# Binder design against outer membrane lipoprotein e (P4)

The target is outer membrane lipoprotein e (P4) from Pseudomonadota.

Target sequence: MQRLTRGIALLALGCLISGCAPRQPPAATASTAQAQLTSQTVMAVNWMQQSGEISALAYQAFNSAQTSFLQAKARPWMKKAVVVDLDETMIDNSAYAGWQIKHAQPFSEKTWSQWTQAREAKAMPGAVAFSQFVAQHGGRMFYVSNRAQADFAATVDNLKALGFADVTPQSLLLKPTGGSSDKTARFHEVEQQGYDIVVYVGDNLNDFSGEPYHRLNSKRRDFVNRHQGDFGRKYIVLPNPSYGDWEGGLSKDYWPASDEQKLKIRAERIDAWDGK

Starting binder: MLEELLKKMGLPQSPDQGNIQQDIRSLAKLIQKKKEEGGTEKNKALILKYQREIFDLIFGKDEPEEAFQKFLKM

The two are predicted to dock like this:
């Protein structure tokens, strides 16, 4: 029994294979370029799931956040707040990325909602304890995430089951329906509730400011350099090599590119020593 | 024209790519709503603002003004 196995089989060939085992739920058949884009995340996902280094970096991040929170003083008449991202910051969604890799699947709002509705995200090391520490020491946690409003109840359930503090409608600020993924308006909303945001925690520079939002990587690095004294203090970053706005920072052409052109841009943007 | 651009962009690979496409669709709905409300100077200014935001989502904020003007003519 020989597969036509050099690439993604046509639907007609899939129907010719008799004796089918029980299948995963139907997913869109990925193109070769789509499957390659997904597979290029394998090493990043392995590192996020398996390495001791991600755990050490997470503990380092939350230890630094705790120190910064304690040292900070709110402006007069305001209370201290910590703003955190959810995905790949407080909670680990790498199993969804693993599903994408194993099944050669793109991201879709439908499958992402199925994942979030499953309530299976695990806490990043140190994240729950940090949230509880903030609440126990006169601060308040605000979770500012681009998850959709339709996933609000599932997100609340997942976070509460893990033990996160301050999981309420006033402190869990998901992406507004019909609104923007730029978090700046939600940072303002936290301040309008009477809180001074003394620490930010995230895996994307956009979790700290609107300035790096959708910028080329050179401009995103310029933002970091101008704020170098804030990193490890006001801005606490966790790594995410599997996805982020840094992908679009590769080229002005990256987001509008087809899957085939995205592969080309990824390869072309490698800065390589000429071997001499 | 926007619908064809979204088709050409391929499928998202991550939540961040998904959010970009969703933001573009939300802005397109706002543009359509303002067009249906009539051609006041306020509505024309809002439409231009939303068109700029769509351009920035697609191409980033570092593109020259000439590129935006070409985008508007498409």
């Amino acid at each position: 029994m020989q597969r036509l196995t050099r690439g993604i089989a046509l639907l007609a060939l899939g129907c010719l294979i008799s004796g089918c085992a029980p299948r995963q739920p139907p997913a869109a058949t990925a193109s070769t370029a789509q499957a390659q884009l997904t597979s290029q995340t394998v090493m990043a996902v392995n590192w996020m799931q398996q390495s001791g280094e991600i755990s050490a970096l997470a503990y380092q991040a939350f230890n630094s956040a705790q120190t910064s929170f304690l040292q900070a003083k709110a402006r007069p008449w305001m209370k201290k707040a910590v703003v955190v991202d959810l995905d790949e910051t407080m909670i680990d969604n790498s199993a969804y990325a693993g599903w994408q890799i194993k099944h050669a699947q793109p991201f879709s709002e439908k499958t992402w909602s199925q994942w979030t509705q499953a309530r299976e995200a695990k806490a990043m090391p140190g994240a729950v304890a940090f949230s509880q520490f903030v609440a126990q020491h006169g601060g308040r946690m605000f979770y500012v995430s681009n998850r959709a409003q339709a996933d609000f109840a599932a997100t609340v359930d997942n976070l509460k089951a893990l033990g996160f503090a301050d999981v309420t409608p006033q402190s869990l600020l998901l992406k507004p329906t019909g609104g923007s993924s730029d978090k700046t308006a939600r940072f303002h909303e936290v301040e309008q509730q009477g809180y001074d945001i003394v620490v930010y925690v995230g895996d994307n520079l956009n979790d700290f400011s609107g300035e790096p939002y959708h910028r080329l990587n050179s401009k995103r690095r310029d933002f970091v350099n101008r704020h170098q004294g804030d990193f490890g203090r006001k801005y606490i970053v966790l790594p995410n090599p599997s996805y982020g706005d840094w992908e679009g920072g590769l080229s002005k052409d990256y987001w509008p590119a087809s899957d085939e052109q995205k592969l080309k841009i990824r390869a072309e943007r490698i800065d390589a020593w000429d071997g001499k | 024209m926007l619908e064809e651009l979204l088709k050409k962009m391929g499928l998202p690979q991550s939540p961040d790519q998904g959010n970009i496409q969703q933001d573009i669709r939300s802005l397109a709905k706002l543009i359509q709503k303002k067009k249906e409300e009539g051609g006041t100077e306020k509505n024309k200014a809002l439409i231009l603002k939303y068109q700029r935001e769509i351009f920035d989502l697609i191409f980033g904020k570092d593109e020259p003004e000439e590129a935006f003007q070409k985008f508007l003519k498409m």

Every structure and outcome described here was predicted by computation, and none was measured.

## 1. D16M

Binder D16, in helix 2, lay against target Y243 and G244 and hydrogen-bonded to N204 and the D245 backbone. With methionine there, the modelled interface improved, and the swap was kept. M16 rested on G244 and D245 without those bonds. Removing a negative charge beside the acidic D245 may have outweighed their loss.

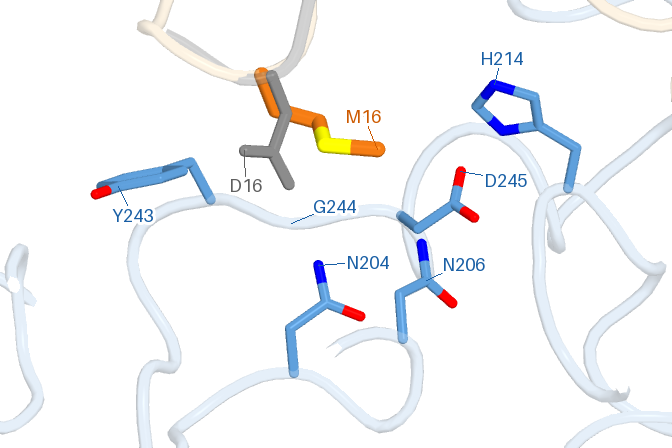
D16M near target N204, G244 and D245, with the old side chain gray, the new one orange and target residues blue. In every panel, a dashed line is a polar contact in that particular model; only those that persist from model to model count as bonds in the text.

## 2. K8I, D23K and F59M

Binder K8 grazed target P256–S258, and F59 touched P256. D23 formed a salt bridge with target K175 and hydrogen bonds with S181. This candidate was far less likely to bind, by the model, and could not be placed reliably. Setting a lysine against K175 probably introduced repulsion, though the other swaps may have contributed.

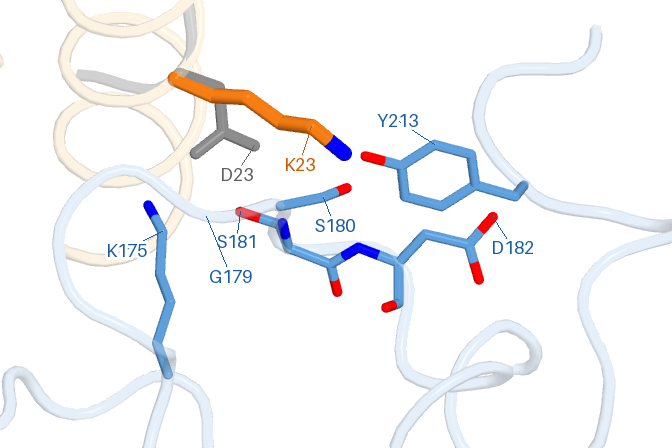
D23K, overlaid on the earlier pose, near target K175 and S181.

## 3. K8M, S26V and D62A

Binder K8 lay at the interface edge, S26 met target G178, and loop residue D62 paired with target R215 and the L216 backbone. The swaps were predicted to be very harmful, leaving the binding arrangement uncertain. Alanine cannot supply the aspartate's polar bonds, but that loss was not tested alone.

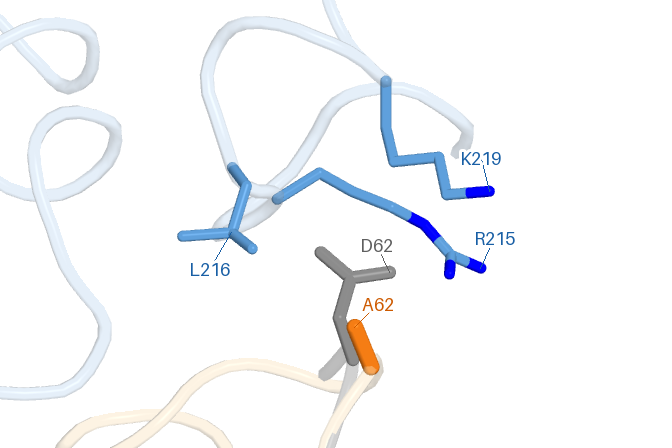
D62A, overlaid on the earlier pose, near target R215 and L216.

## 4. L11P, M16D and F59Y

Binder L11 touched target Q34 and P106, M16 touched G244 and D245, and F59 touched P256. Together the swaps were predicted to be harmless, and the best design so far stood. P11 retained only P106, Y59 retained P256, and D16 recovered its hydrogen bonds. Since methionine had been preferred at 16, the other swaps may have offset the reversal.

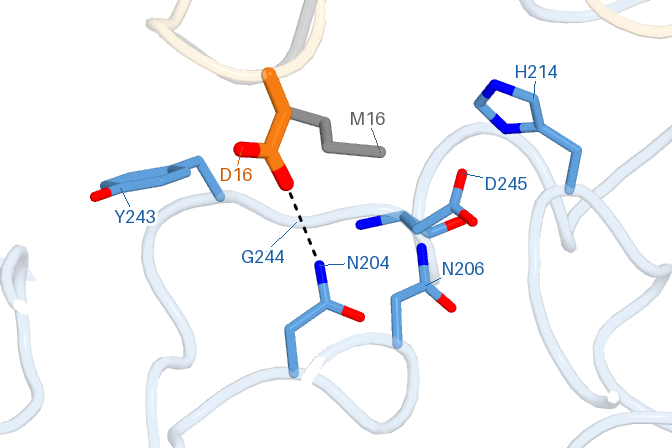
M16D near target N204, Y243 and D245.

## 5. P12Y, Q13R and S14Q

In the binder's first loop, P12 made a backbone hydrogen bond with target F107, Q13 contacted L37, T38 and Q100, and S14 met Y243. The modelled interface deteriorated severely, and no dependable placement emerged. Three larger side chains and the loss of a rigid proline may have disrupted the loop's fit.

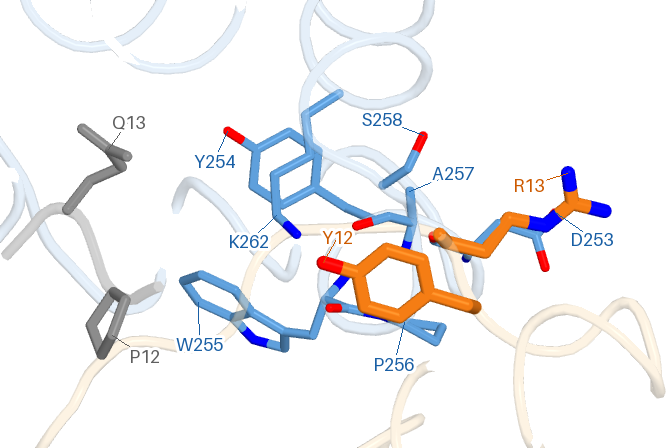
Q13R and P12Y, overlaid on the earlier pose, with target W255, P256 and K262.

## 6. I20Y

Binder I20, in helix 2, sat against target H214 and W255. Tyrosine was expected to reduce affinity and was not adopted. It kept both contacts, reached Y213 and hydrogen-bonded to D245, while binder N19 traded its side-chain bond to target K175 for bonds involving backbone atoms. That rearrangement may have cost more than the ring gained.

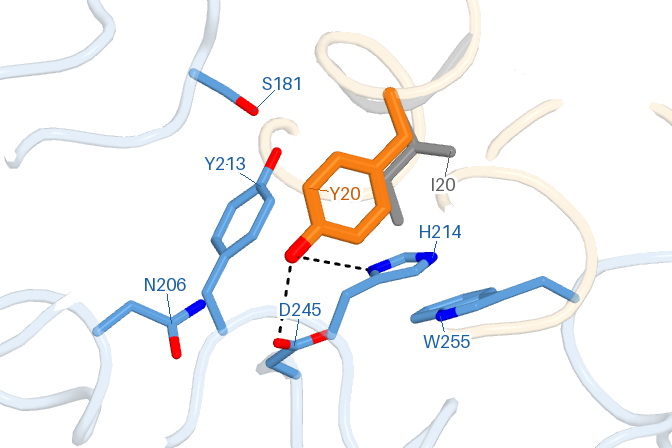
I20Y among target Y213, H214, D245 and W255.

## 7. I20N, D56T and K61D

All three binder residues adjoined target H214: I20 lay on it and W255, D56 brushed it, and K61 bonded to it backbone to backbone. The candidate was predicted to impair binding greatly and had no trustworthy docked structure. Asparagine may cover the aromatic surface poorly, although no single swap can be blamed.

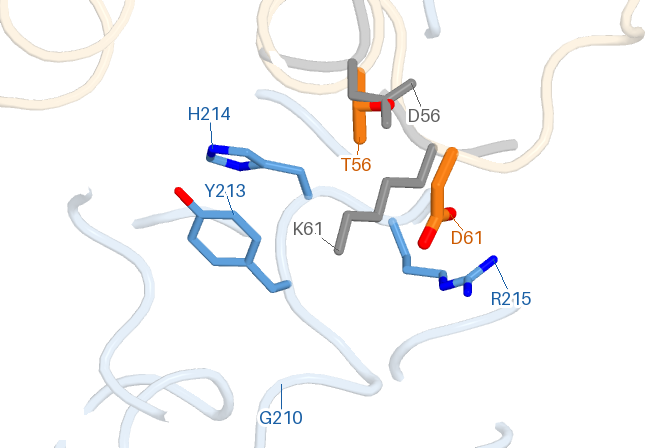
K61D and D56T, overlaid on the earlier pose, near target H214 and R215.

## 8. F59L

Binder F59, in helix 3, leaned on target P256. Leucine made the modelled interface deteriorate sharply. It only skimmed K252 and P256, and binder M9 and E63 lost contact with target W255 and K252, respectively. Aromatic rings stack well on proline, which could explain the tolerance of tyrosine in candidate 4, though the ring may also have supported the binder's fold.

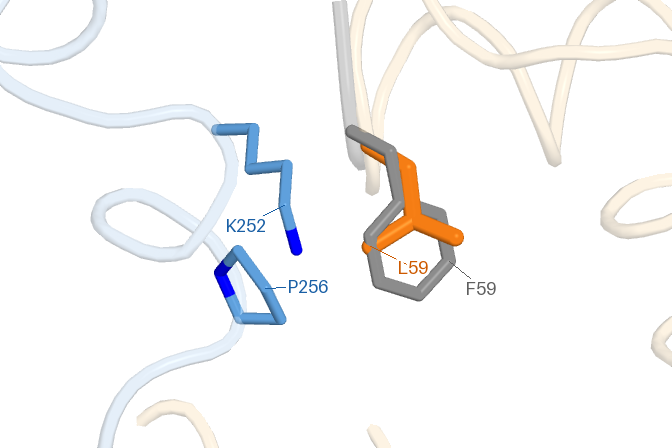
F59L near target K252 and P256.

## 9. M9F, F59L and K61L

Binder M9, in helix 1, touched target W255 and P256 and bonded through its backbone to K262. F59 shared P256, and K61 held the H214 backbone. By the model, binding became much less likely, with no well-defined complex. F59L alone had been very unfavorable, so the other swaps' effects remained unclear.

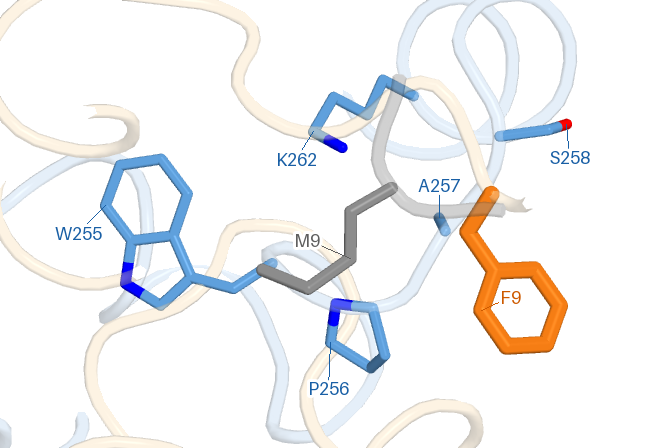
M9F, overlaid on the earlier pose, near target W255, P256 and K262.

## 10. M9Q, S26K and L57F

Binder M9 covered target W255 and P256, S26 met G178, and L57 met H214. A large reduction in affinity was expected, and the binder's position was unresolved. Glutamine may have suited the nonpolar patch poorly, or the larger residues at 26 and 57 may have crowded their surroundings.

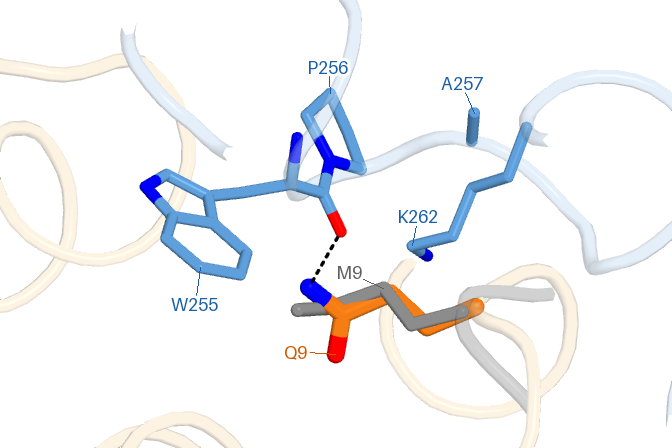
M9Q near target W255 and P256.

## 11. N19D

Binder N19, in helix 2, hydrogen-bonded to target K175. Aspartate was predicted to be harmful. D19 lay against S181 without forming a salt bridge to K175, and binder M9 lost target W255. The swap apparently exchanged a well-placed bond for an unpaired charge.

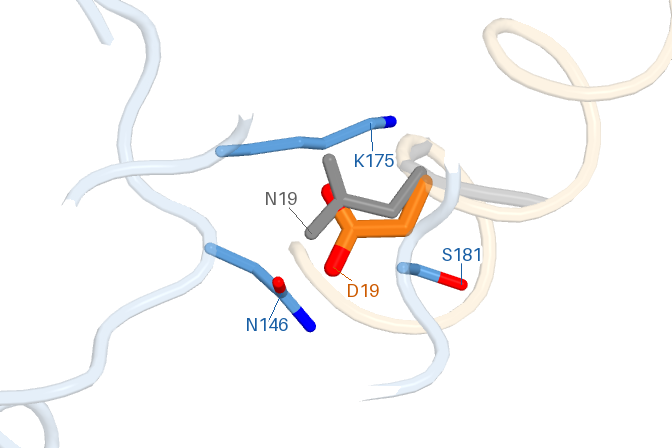
N19D near target N146, K175 and S181.

## 12. L11S, G18Y and I20Y

Binder L11 touched target Q34 and P106, G18 scarcely reached F107, and I20 lay on H214 and W255. The combination was predicted to improve binding and became the best design so far.

S11 kept P106, and Y20 kept H214 and W255. Y18 lay against F107 and hydrogen-bonded to E109. Binder D23 gained a bond to target Y213, and E63 a salt bridge with K252, while M9, P15 and I58 each lost a contact. Because I20Y alone had been unfavorable, Y18 filling the space beside glycine is a plausible but unisolated source of the gain.

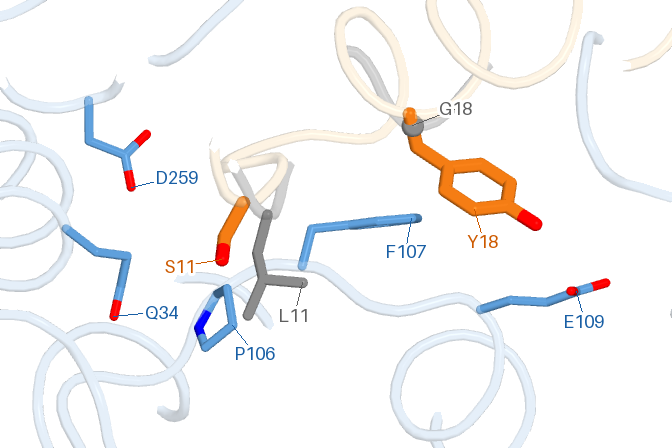
L11S and G18Y near target P106, F107 and E109.

## 13. S14D, M16I and F59D

Binder S14 met target Y243, M16 covered G244, D245 and W255, and F59 now only brushed K252. These swaps were predicted to impair binding. I16 kept those contacts and added Y243, and D59 stayed peripheral, but D14 came close to target E247. Repulsion between the acids may have contributed, as may the loss of the ring at 59 and of binder E63's salt bridge.

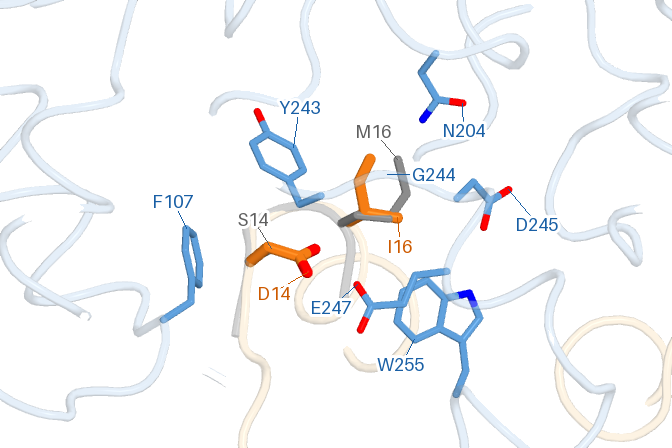
M16I and S14D near target Y243, D245 and E247.

## 14. D23E

Binder D23 paired with target K175 and hydrogen-bonded to S181 and Y213. With glutamate, the modelled interface deteriorated. The K175 and S181 bonds survived, but the Y213 bond disappeared, as did binder N19's bond to K175. The longer side chain probably fitted this polar network less well.

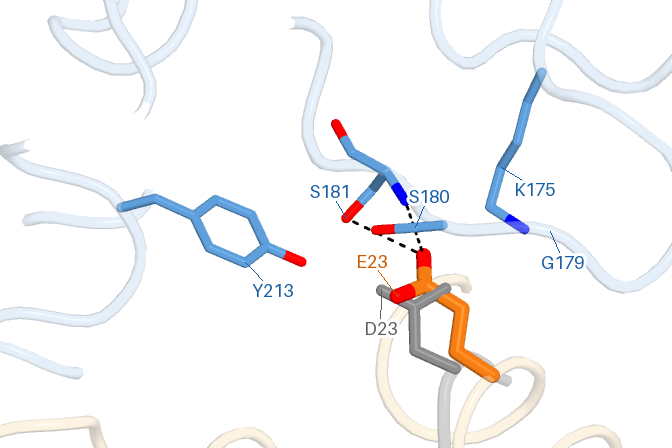
D23E among target K175, S181 and Y213.

## 15. L6F, K8R and I54L

Binder L6 and I54 had no consistent target contact, and K8 skimmed target A257 and S258. The swaps were expected to enhance affinity and were kept. R8 hydrogen-bonded to the P256 backbone and rested on S258. Binder L5 reached P256, although M9 lost its K262 bond and K61 approached the like-charged target R215. Arginine's new bond may have helped, or F6 and L54, still without steady target contacts, may have adjusted helix packing.

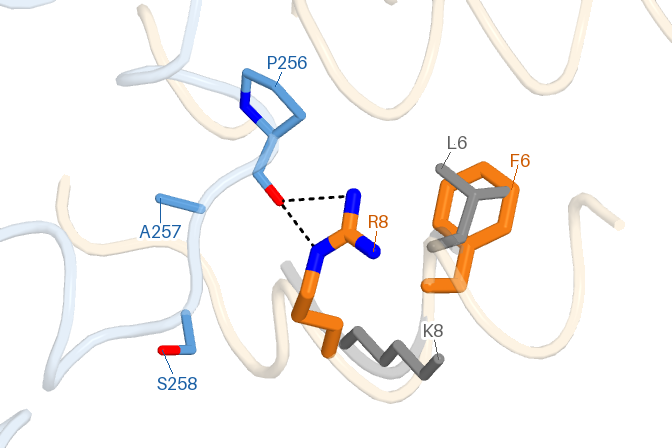
K8R and L6F with target P256, A257 and S258.

## The resulting design

Candidate 15 was the best overall, carrying L6F, K8R, L11S, D16M, G18Y, I20Y and I54L. Its interface was confidently modelled, and it was predicted to bind far better than the starting design.

Final binder: MLEELFKRMGSPQSPMQYNYQQDIRSLAKLIQKKKEEGGTEKNKALILKYQRELFDLIFGKDEPEEAFQKFLKM

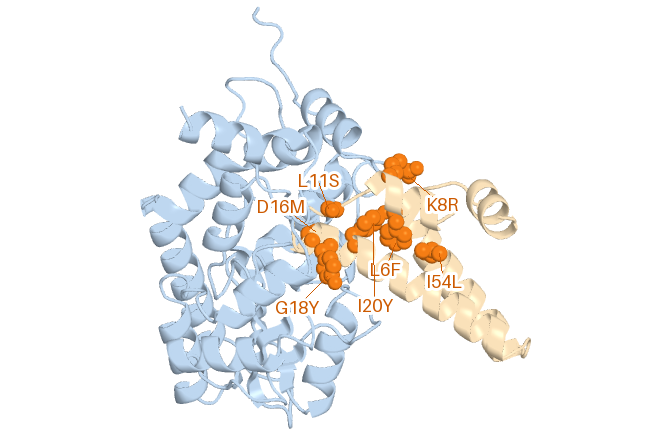
The final complex, with the target pale blue, the binder pale orange and side chains changed from the start as orange spheres.

## What this target wants from a binder

Single swaps gave the clearest evidence. The predictions favor aspartate at binder 23 and neutral asparagine at 19, both engaging target K175. They prefer methionine to aspartate at 16, beside target D245, and phenylalanine to leucine at 59, near target P256.

In combination, they favor tyrosine at binder 18 against target F107 and E109, and arginine at 8 against the P256 backbone. Position 20 appears to need a hydrophobic or aromatic side chain against target H214 and W255, with tyrosine acceptable only alongside other swaps. The predictions also support retaining binder M9 on target P256 and the P12–S14 loop along target F107, L37 and Y243.

They disfavor lengthening binder D23 and, less certainly, placing like charges beside target K175 or E247. Added contacts alone did not assure better predicted binding when neighboring bonds were disturbed.